Biochemist: A loop tyrosine, surrounded by binder side chains, marks this site on a GFA family protein from Paraburkholderia. The binder is a nanobody, numbered sequentially along its chain.

The target is: MKFEALIDFSTGTGKCNCSYCGKLRLWLVQVQPQAFVLLWGEGDLTHYEGNNPLAHHPFCKHCGVHVFDRVDMPNATGYPYVNVNIMCIDDFDLNEALDAPISYANGLANDWGNPPRETRHL

The starting nanobody is: EVQLVESGGGLVQPGGSLRLSCAASGVTSRILQTGWFRQAPGKGREFVATHWRVGGTDRTNYADSVKGRFTISRDNAGNSVYLQMNSLRAEDTAVYYCLFQILEGNNFWLISDYWGQGTQVTVSS

Co-folded model of the target and the binder:
Amino acid sequence: MKFEALIDFSTGTGKCNCSYCGKLRLWLVQVQPQAFVLLWGEGDLTHYEGNNPLAHHPFCKHCGVHVFDRVDMPNATGYPYVNVNIMCIDDFDLNEALDAPISYANGLANDWGNPPRETRHL
Amino acid sequence: EVQLVESGGGLVQPGGSLRLSCAASGVTSRILQTGWFRQAPGKGREFVATHWRVGGTDRTNYADSVKGRFTISRDNAGNSVYLQMNSLRAEDTAVYYCLFQILEGNNFWLISDYWGQGTQVTVSS
Repeated sequence: MKFEALIDFSTGTGKCNCSYCGKLRLWLVQVQPQAFVLLWGEGDLTHYEGNNPLAHHPFCKHCGVHVFDRVDMPNATGYPYVNVNIMCIDDFDLNEALDAPISYANGLANDWGNPPRETRHL
Repeated sequence: EVQLVESGGGLVQPGGSLRLSCAASGVTSRILQTGWFRQAPGKGREFVATHWRVGGTDRTNYADSVKGRFTISRDNAGNSVYLQMNSLRAEDTAVYYCLFQILEGNNFWLISDYWGQGTQVTVSS
């Protein structure tokens, strides 16, 4: 599977303690859908259906890696967005990613505006 | 508070042109993208055009039905977005809404869509 994306770490990155993100230890950067292109390997994807019907979690059926997700906005007229797992990006600048701010979310408490009490394990 | 003011709609003959404007005020957080959507009577709201920046480079995307006729642009100094509509057709008749997608408090997890009130475009002979 191979993708291309236009990445801008200055918009920030995200981590969450919800059961899905916390188990995978995801570190995400947001990409506009038009800036994300799946070049090949769509047939290698399978999907996890979580509790949120707006979040679509494809992962590689061969290695089990979560590469990206696609989130529909809550409103049917909302504009969707793509989150990319930073560690799945080939040739990214690690220092640029590390210098970007991290927004932590307390997804276990359904509190997306605030960090959880503890973030060191995320 | 974020407020969007749309203008530039009106009645125009087929083949004519209009320029829509959308001015945003109260924006204190990062704008992820801007765009235009439209809604014809009895139909759902449909995508027209978007604009965003990546690494200082402007990017745009258009619905197939408007490619080559419509141009989206943005004035960074005024937080305004524009839609230049050329070669208008009857099928372009709709209420046009601007969209600002904002990263609230620069928080990755808090994305809000703000919509204008709409401006009517009528293409009729």

Structural biologist: Every structure and binding outcome here is predicted, not measured.

Biochemist: The first trial changes the binder's CDR3: N to Q at position 107 and F to Y at position 108. N107 grazes the target, while F108 rests against target T13, G14, L28, V29, Q30 and N83. Is that favourable?

Structural biologist: No, it is predicted to be strongly unfavourable, with no reliable pose. Tyrosine's added hydroxyl may fit poorly in that close packing.

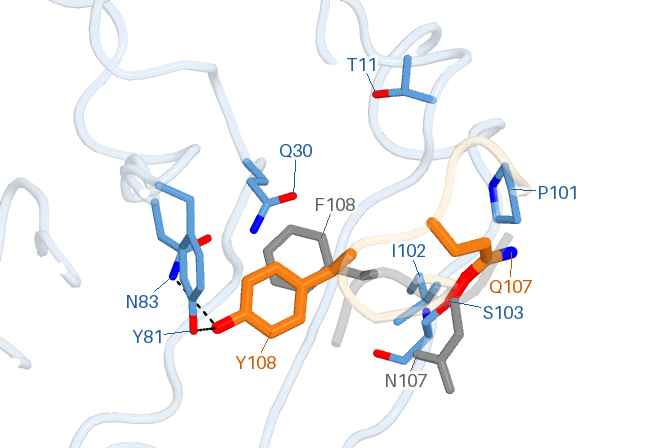
F to Y at position 108 and N to Q at position 107, old side chains gray and new orange, with target residues including Q30, N83 and S103 blue. These views use one predicted model apiece and draw its polar contacts as dashes; the text follows the consensus of the predictions, so the two can differ.

Biochemist: Next come L to Y at position 32, where CDR1 brushes target Q30 and Q32, and F to M at position 108. Gain, loss or neutral?

Structural biologist: A predicted loss against the start. No dependable pose emerges to show which substitution is responsible.

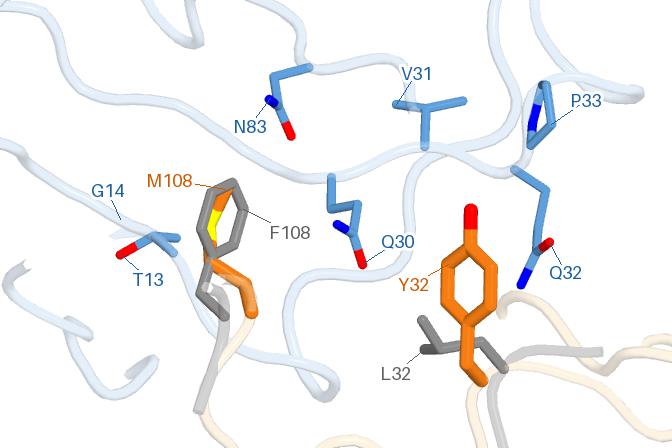
F to M at position 108 and L to Y at position 32, with target T13, G14, Q30 and Q32.

Biochemist: Take T to Y at position 50 and N to S at position 106. In CDR2, T50 hydrogen-bonds to target Q34 and touches that loop tyrosine, Y79; N106 skims target S103. Is less affinity retained?

Structural biologist: Yes, less is predicted, and placement becomes uncertain. Tyrosine may be too bulky at position 50.

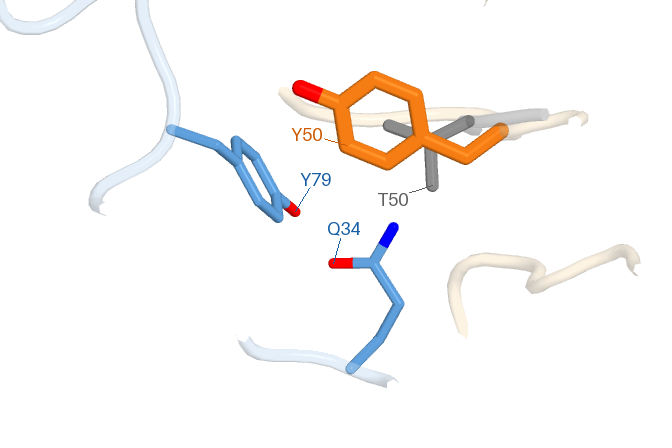
T to Y at position 50, with target Q34 and Y79.

Biochemist: Are L to Q at position 32 and F to H at position 108 favourable, replacing a glancing and an extensive contact respectively?

Structural biologist: No, modelled binding is far worse, without a convincing pose. Histidine's smaller, polar ring probably replaces phenylalanine poorly.

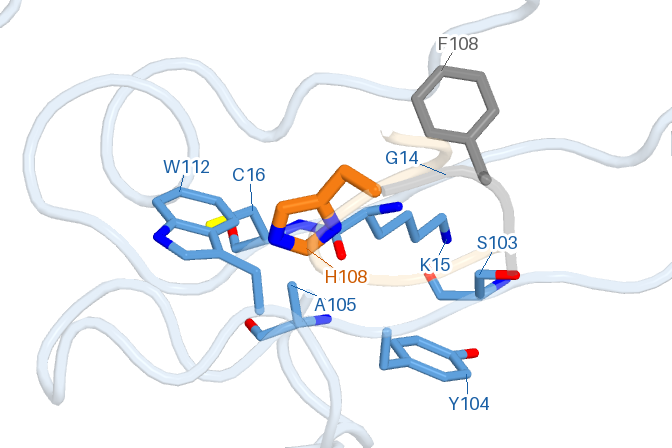
F to H at position 108, laid onto the earlier pose, with target G14, S103 and W112.

Biochemist: How would you label N to P at position 107 with F to Y at position 108, the same CDR3 contacts as before?

Structural biologist: A large predicted loss, with no settled pose. Both tyrosine variants fare badly, though proline could also distort the loop.

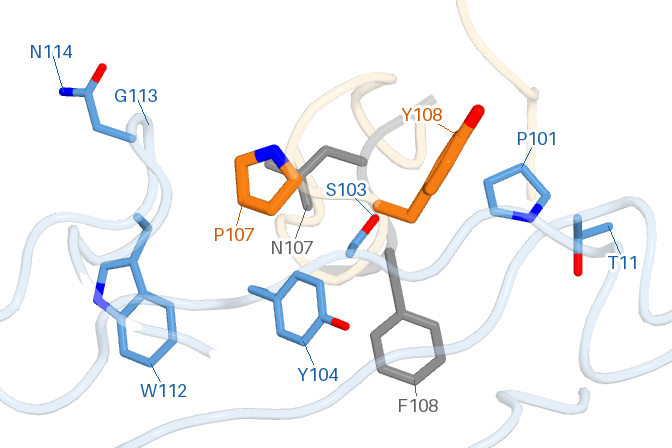
F to Y at position 108 and N to P at position 107, with target S103, W112 and G113.

Biochemist: Do F to S at position 108 and D to E at position 113 reduce affinity? Binder D113 hydrogen-bonds to target Y79's backbone.

Structural biologist: Yes, expected affinity falls sharply, and docking is unresolved. Serine presumably leaves much of the ring's space empty.

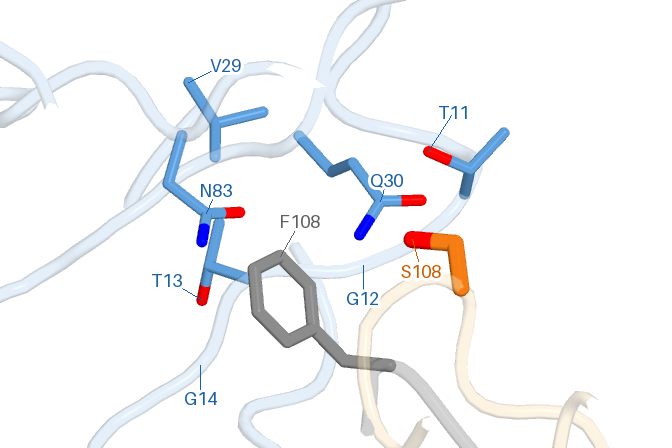
F to S at position 108, with target T13, G14, V29 and N83.

Biochemist: In CDR2, V54 touches target L6, and G55's backbone bonds to target D8. Are V to Y at position 54 and G to K at position 55 favourable?

Structural biologist: Yes, predicted binding improves, and this becomes the current lead. Y54 lies along target L6, I7 and D8, hydrogen-bonding to I7's backbone. K55 keeps the backbone bond, leans against D8 and forms a salt bridge with target E96. Both larger side chains plausibly help by covering more surface.

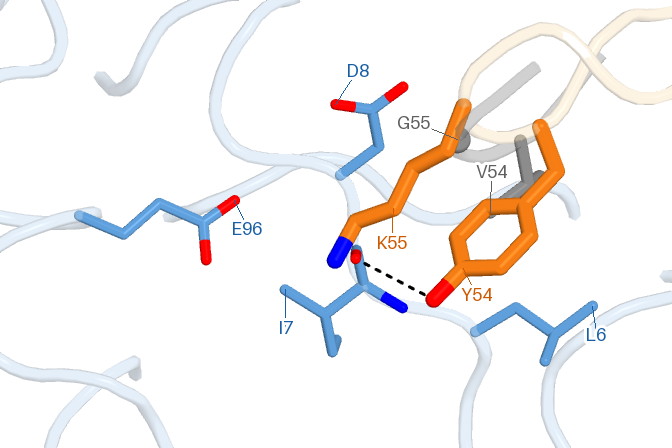
V to Y at position 54 and G to K at position 55, with target L6, I7, D8 and E96.

Biochemist: Now Y to D at position 54 replaces that ring, alongside L to I at position 103, which grazes target T11. Gain, loss or neutral?

Structural biologist: A large computed loss, with no trustworthy pose. Aspartate likely sacrifices packing and may repel target D8.

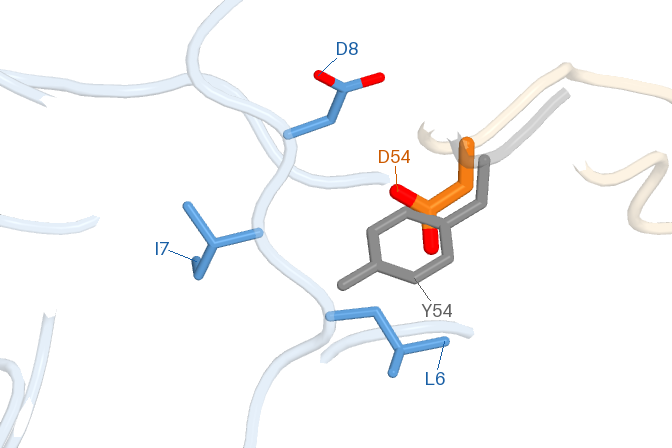
Y to D at position 54, with target L6, I7 and D8.

Biochemist: Binder T50 now hydrogen-bonds to target Y79, and F108 keeps its original contacts. Do T to V at position 50 and F to M at position 108 cost affinity?

Structural biologist: No, predicted affinity is about the same, so the current lead stays. V50 loses the bond, while M108 still touches target T13, G14 and L28. Flexible, hydrophobic methionine seems an adequate stand-in here.

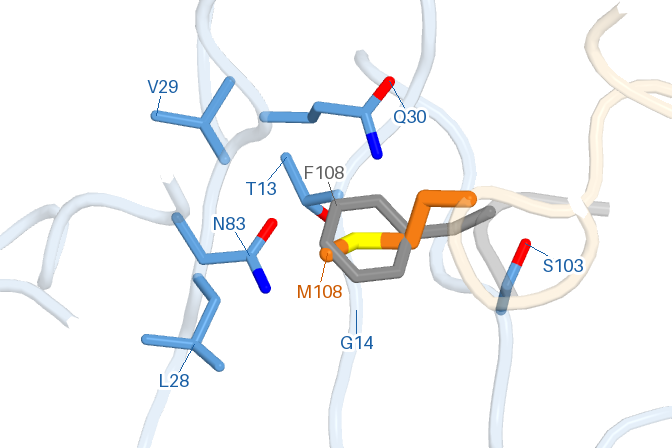
F to M at position 108, with target T13, G14, L28 and Q30.

Biochemist: Are Y to R at position 54 and K to Q at position 55 favourable, where the binder meets target L6 through D8 and E96?

Structural biologist: No, they are strongly unfavourable in the prediction, which finds no firm pose. Losing both aromatic packing and lysine's salt bridge could explain it.

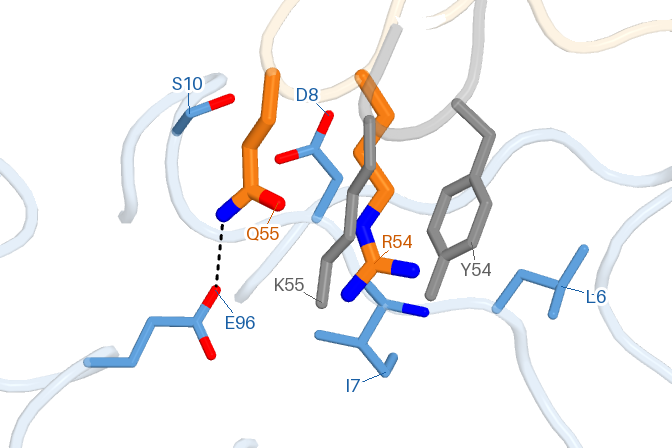
Y to R at position 54 and K to Q at position 55, with target L6, D8 and E96.

Biochemist: What label fits L to F at position 32, barely engaged, with T to D at position 50, beside target Y79?

Structural biologist: Neutral, as modelled, so neither is kept. F32 contacts target Q30, V31, Q32 and Y81, and D50 hydrogen-bonds to target Q34 and Y79. These richer contacts don't explain the unchanged outcome.

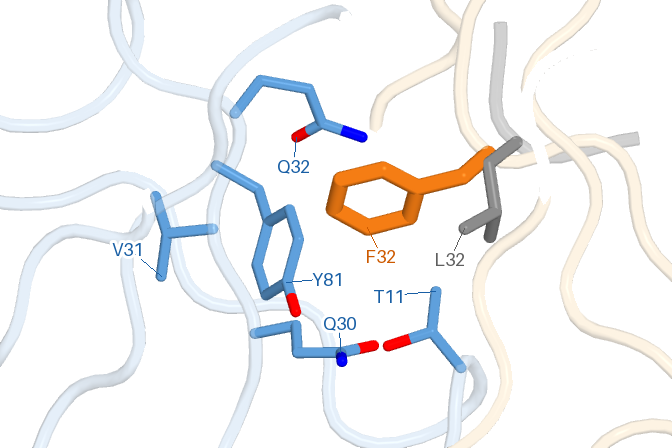
L to F at position 32, with target Q30, V31, Q32 and Y81.

Biochemist: Consider Q to V at position 33 and K to F at position 55. Binder Q33 bonds to target Q32 and touches Y79; K55 pairs with target E96. Does affinity drop?

Structural biologist: Yes, predicted affinity drops steeply, leaving no credible pose. Neither new side chain can make those polar interactions, which may be why.

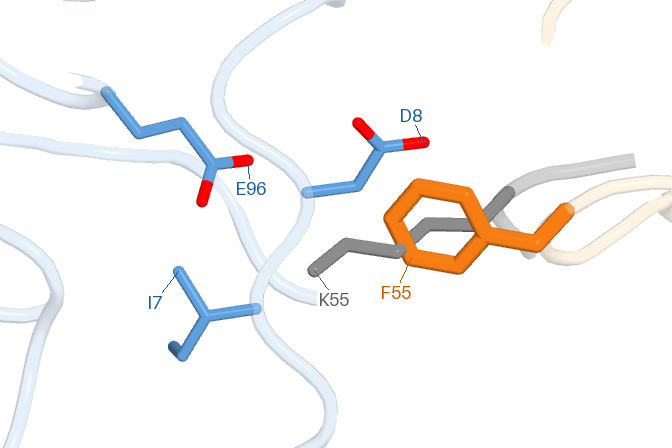
K to F at position 55, laid onto the earlier pose, with target I7, D8 and E96.

Biochemist: Is R to P at position 59, which skims target L6, favourable together with F to D at position 108?

Structural biologist: No, computed binding is far worse and the placement unclear. Burying a charge near target L28 and V29 is probably costly, and proline may add strain.

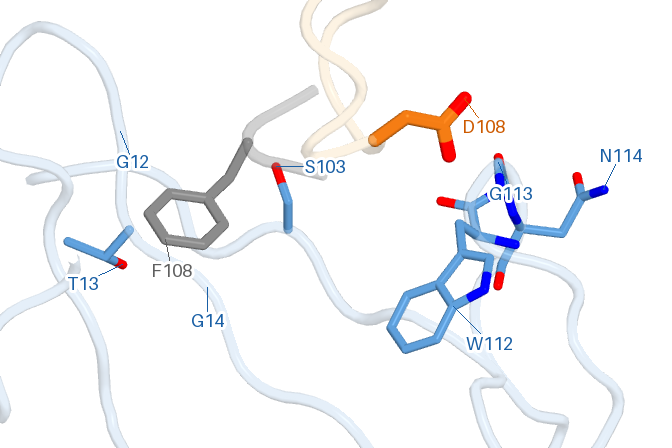
F to D at position 108, laid onto the earlier pose, with target T13, G14 and S103.

Biochemist: Next are R to G at position 30 and T to H at position 50. Binder R30 contacts target S10 and T11, and T50 contacts target Y79. Gain, loss or neutral?

Structural biologist: Predicted neutral, leaving the current lead in place. G30 loses contact, while H50 touches and hydrogen-bonds to target Q34 and Y79. The effects may cancel, or both may be small.

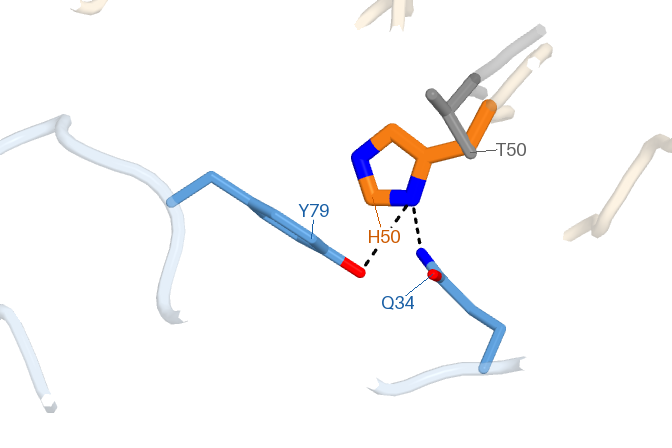
T to H at position 50, with target Q34 and Y79.

Biochemist: Do Q to N at position 33 and L to V at position 99 weaken binding? Q33 contacts target Q32 and Y79, while CDR3's L99 just reaches that tyrosine.

Structural biologist: No, predicted binding strengthens, making this the current lead. N33 touches and hydrogen-bonds to both target residues, while V99 has no steady contact. The shorter amide may fit better, although the two substitutions cannot be separated.

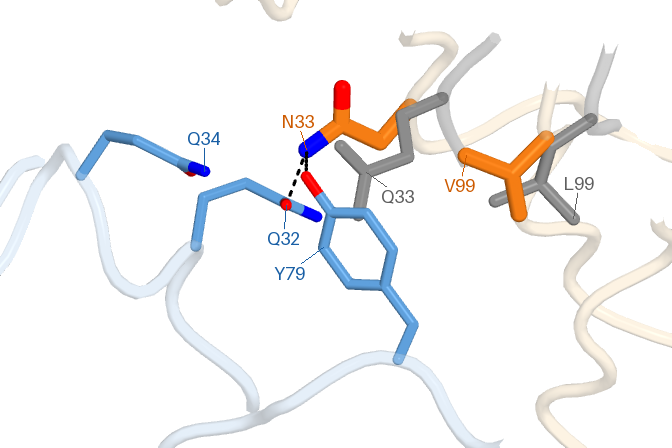
Q to N at position 33 and L to V at position 99, with target Q32, Q34 and Y79.

Biochemist: Are W to F at position 52 and Y to V at position 54 favourable? W52 meets target Q32 and A35; Y54 spans target L6 through D8.

Structural biologist: No, the prediction is unfavourable. F52 keeps its partners and adds target Q34, but V54 reaches only target L6, suggesting that the lost tyrosine contacts matter.

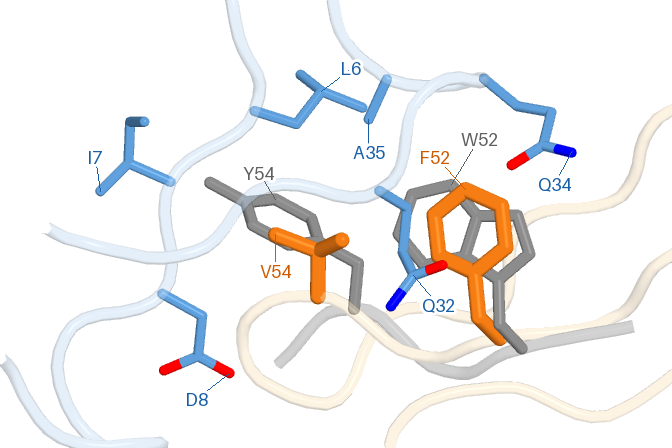
W to F at position 52 and Y to V at position 54, with target L6, I7, Q32 and A35.

Biochemist: How do you label R to V at position 30 with F to M at position 108? R30 now also forms a salt bridge with target D8; F108's packing is unchanged.

Structural biologist: A modelled loss. M108 preserves most contacts, but V30 merely brushes target T11. The salt bridge, absent when glycine was tolerated, may make arginine harder to spare, though methionine could contribute.

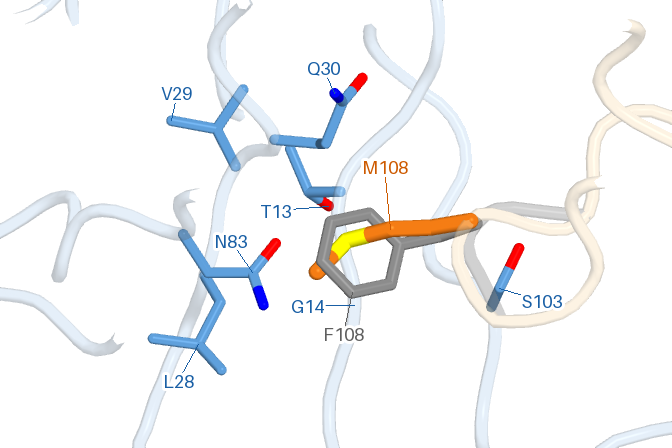
F to M at position 108, with target T13, L28, V29 and N83.

Biochemist: Do T to A at position 34 and D to N at position 113 lower affinity? Binder T34 has no steady contact, and D113 now only grazes target T77, G78 and Y79.

Structural biologist: No, expected affinity rises, and both are kept. N113 rests on target G78 and bonds to Y79's backbone. Binder A34 hardly touches Y79, but neighbouring G35 gains a backbone bond to it. Removing the charge, trimming position 34, or both may let this target loop settle closer.

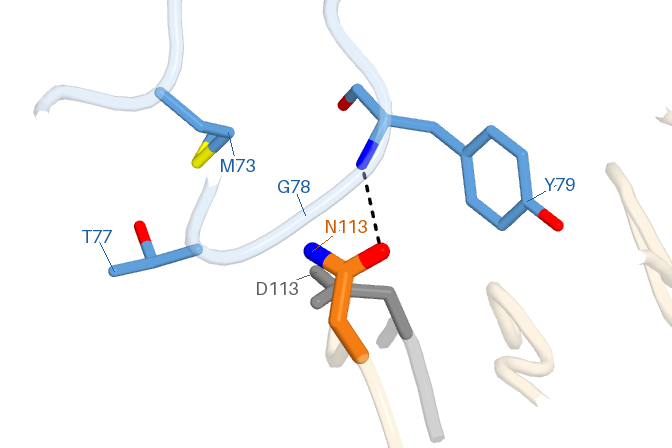
D to N at position 113, with target M73, T77, G78 and Y79.

Biochemist: Which design is best overall?

Structural biologist: That one, predicted to bind far better than the start. It carries N33, A34, Y54, K55, V99 and N113: EVQLVESGGGLVQPGGSLRLSCAASGVTSRILNAGWFRQAPGKGREFVATHWRYKGTDRTNYADSVKGRFTISRDNAGNSVYLQMNSLRAEDTAVYYCVFQILEGNNFWLISNYWGQGTQVTVSS

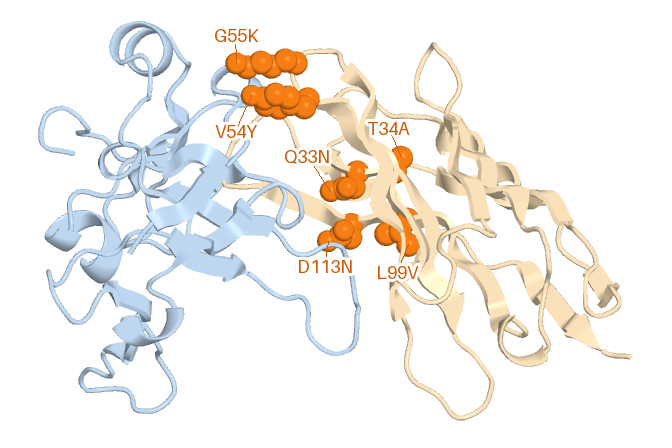
The final complex, target pale blue and binder pale orange, with side chains that differ from the start as orange spheres.

Biochemist: What does this target want from a binder?

Structural biologist: The predictions favour a hydrophobic CDR3 anchor: F108, with methionine only sometimes tolerated, beside W109, which contacts target G14 through C16 and W112 but is never varied. They favour enclosing target Y79 with binder F37, F47, T50 and V99, supported by neutral amides at positions 33 and 113. In CDR2, they favour Y54 with K55 along target L6 through D8, although the salt bridge to target E96 is absent from the final model.

They disfavour variants with polar or charged side chains at position 108, tyrosine at position 50, or replacements for Y54 or K55. Because the substitutions come in pairs, each single-position preference remains an inference.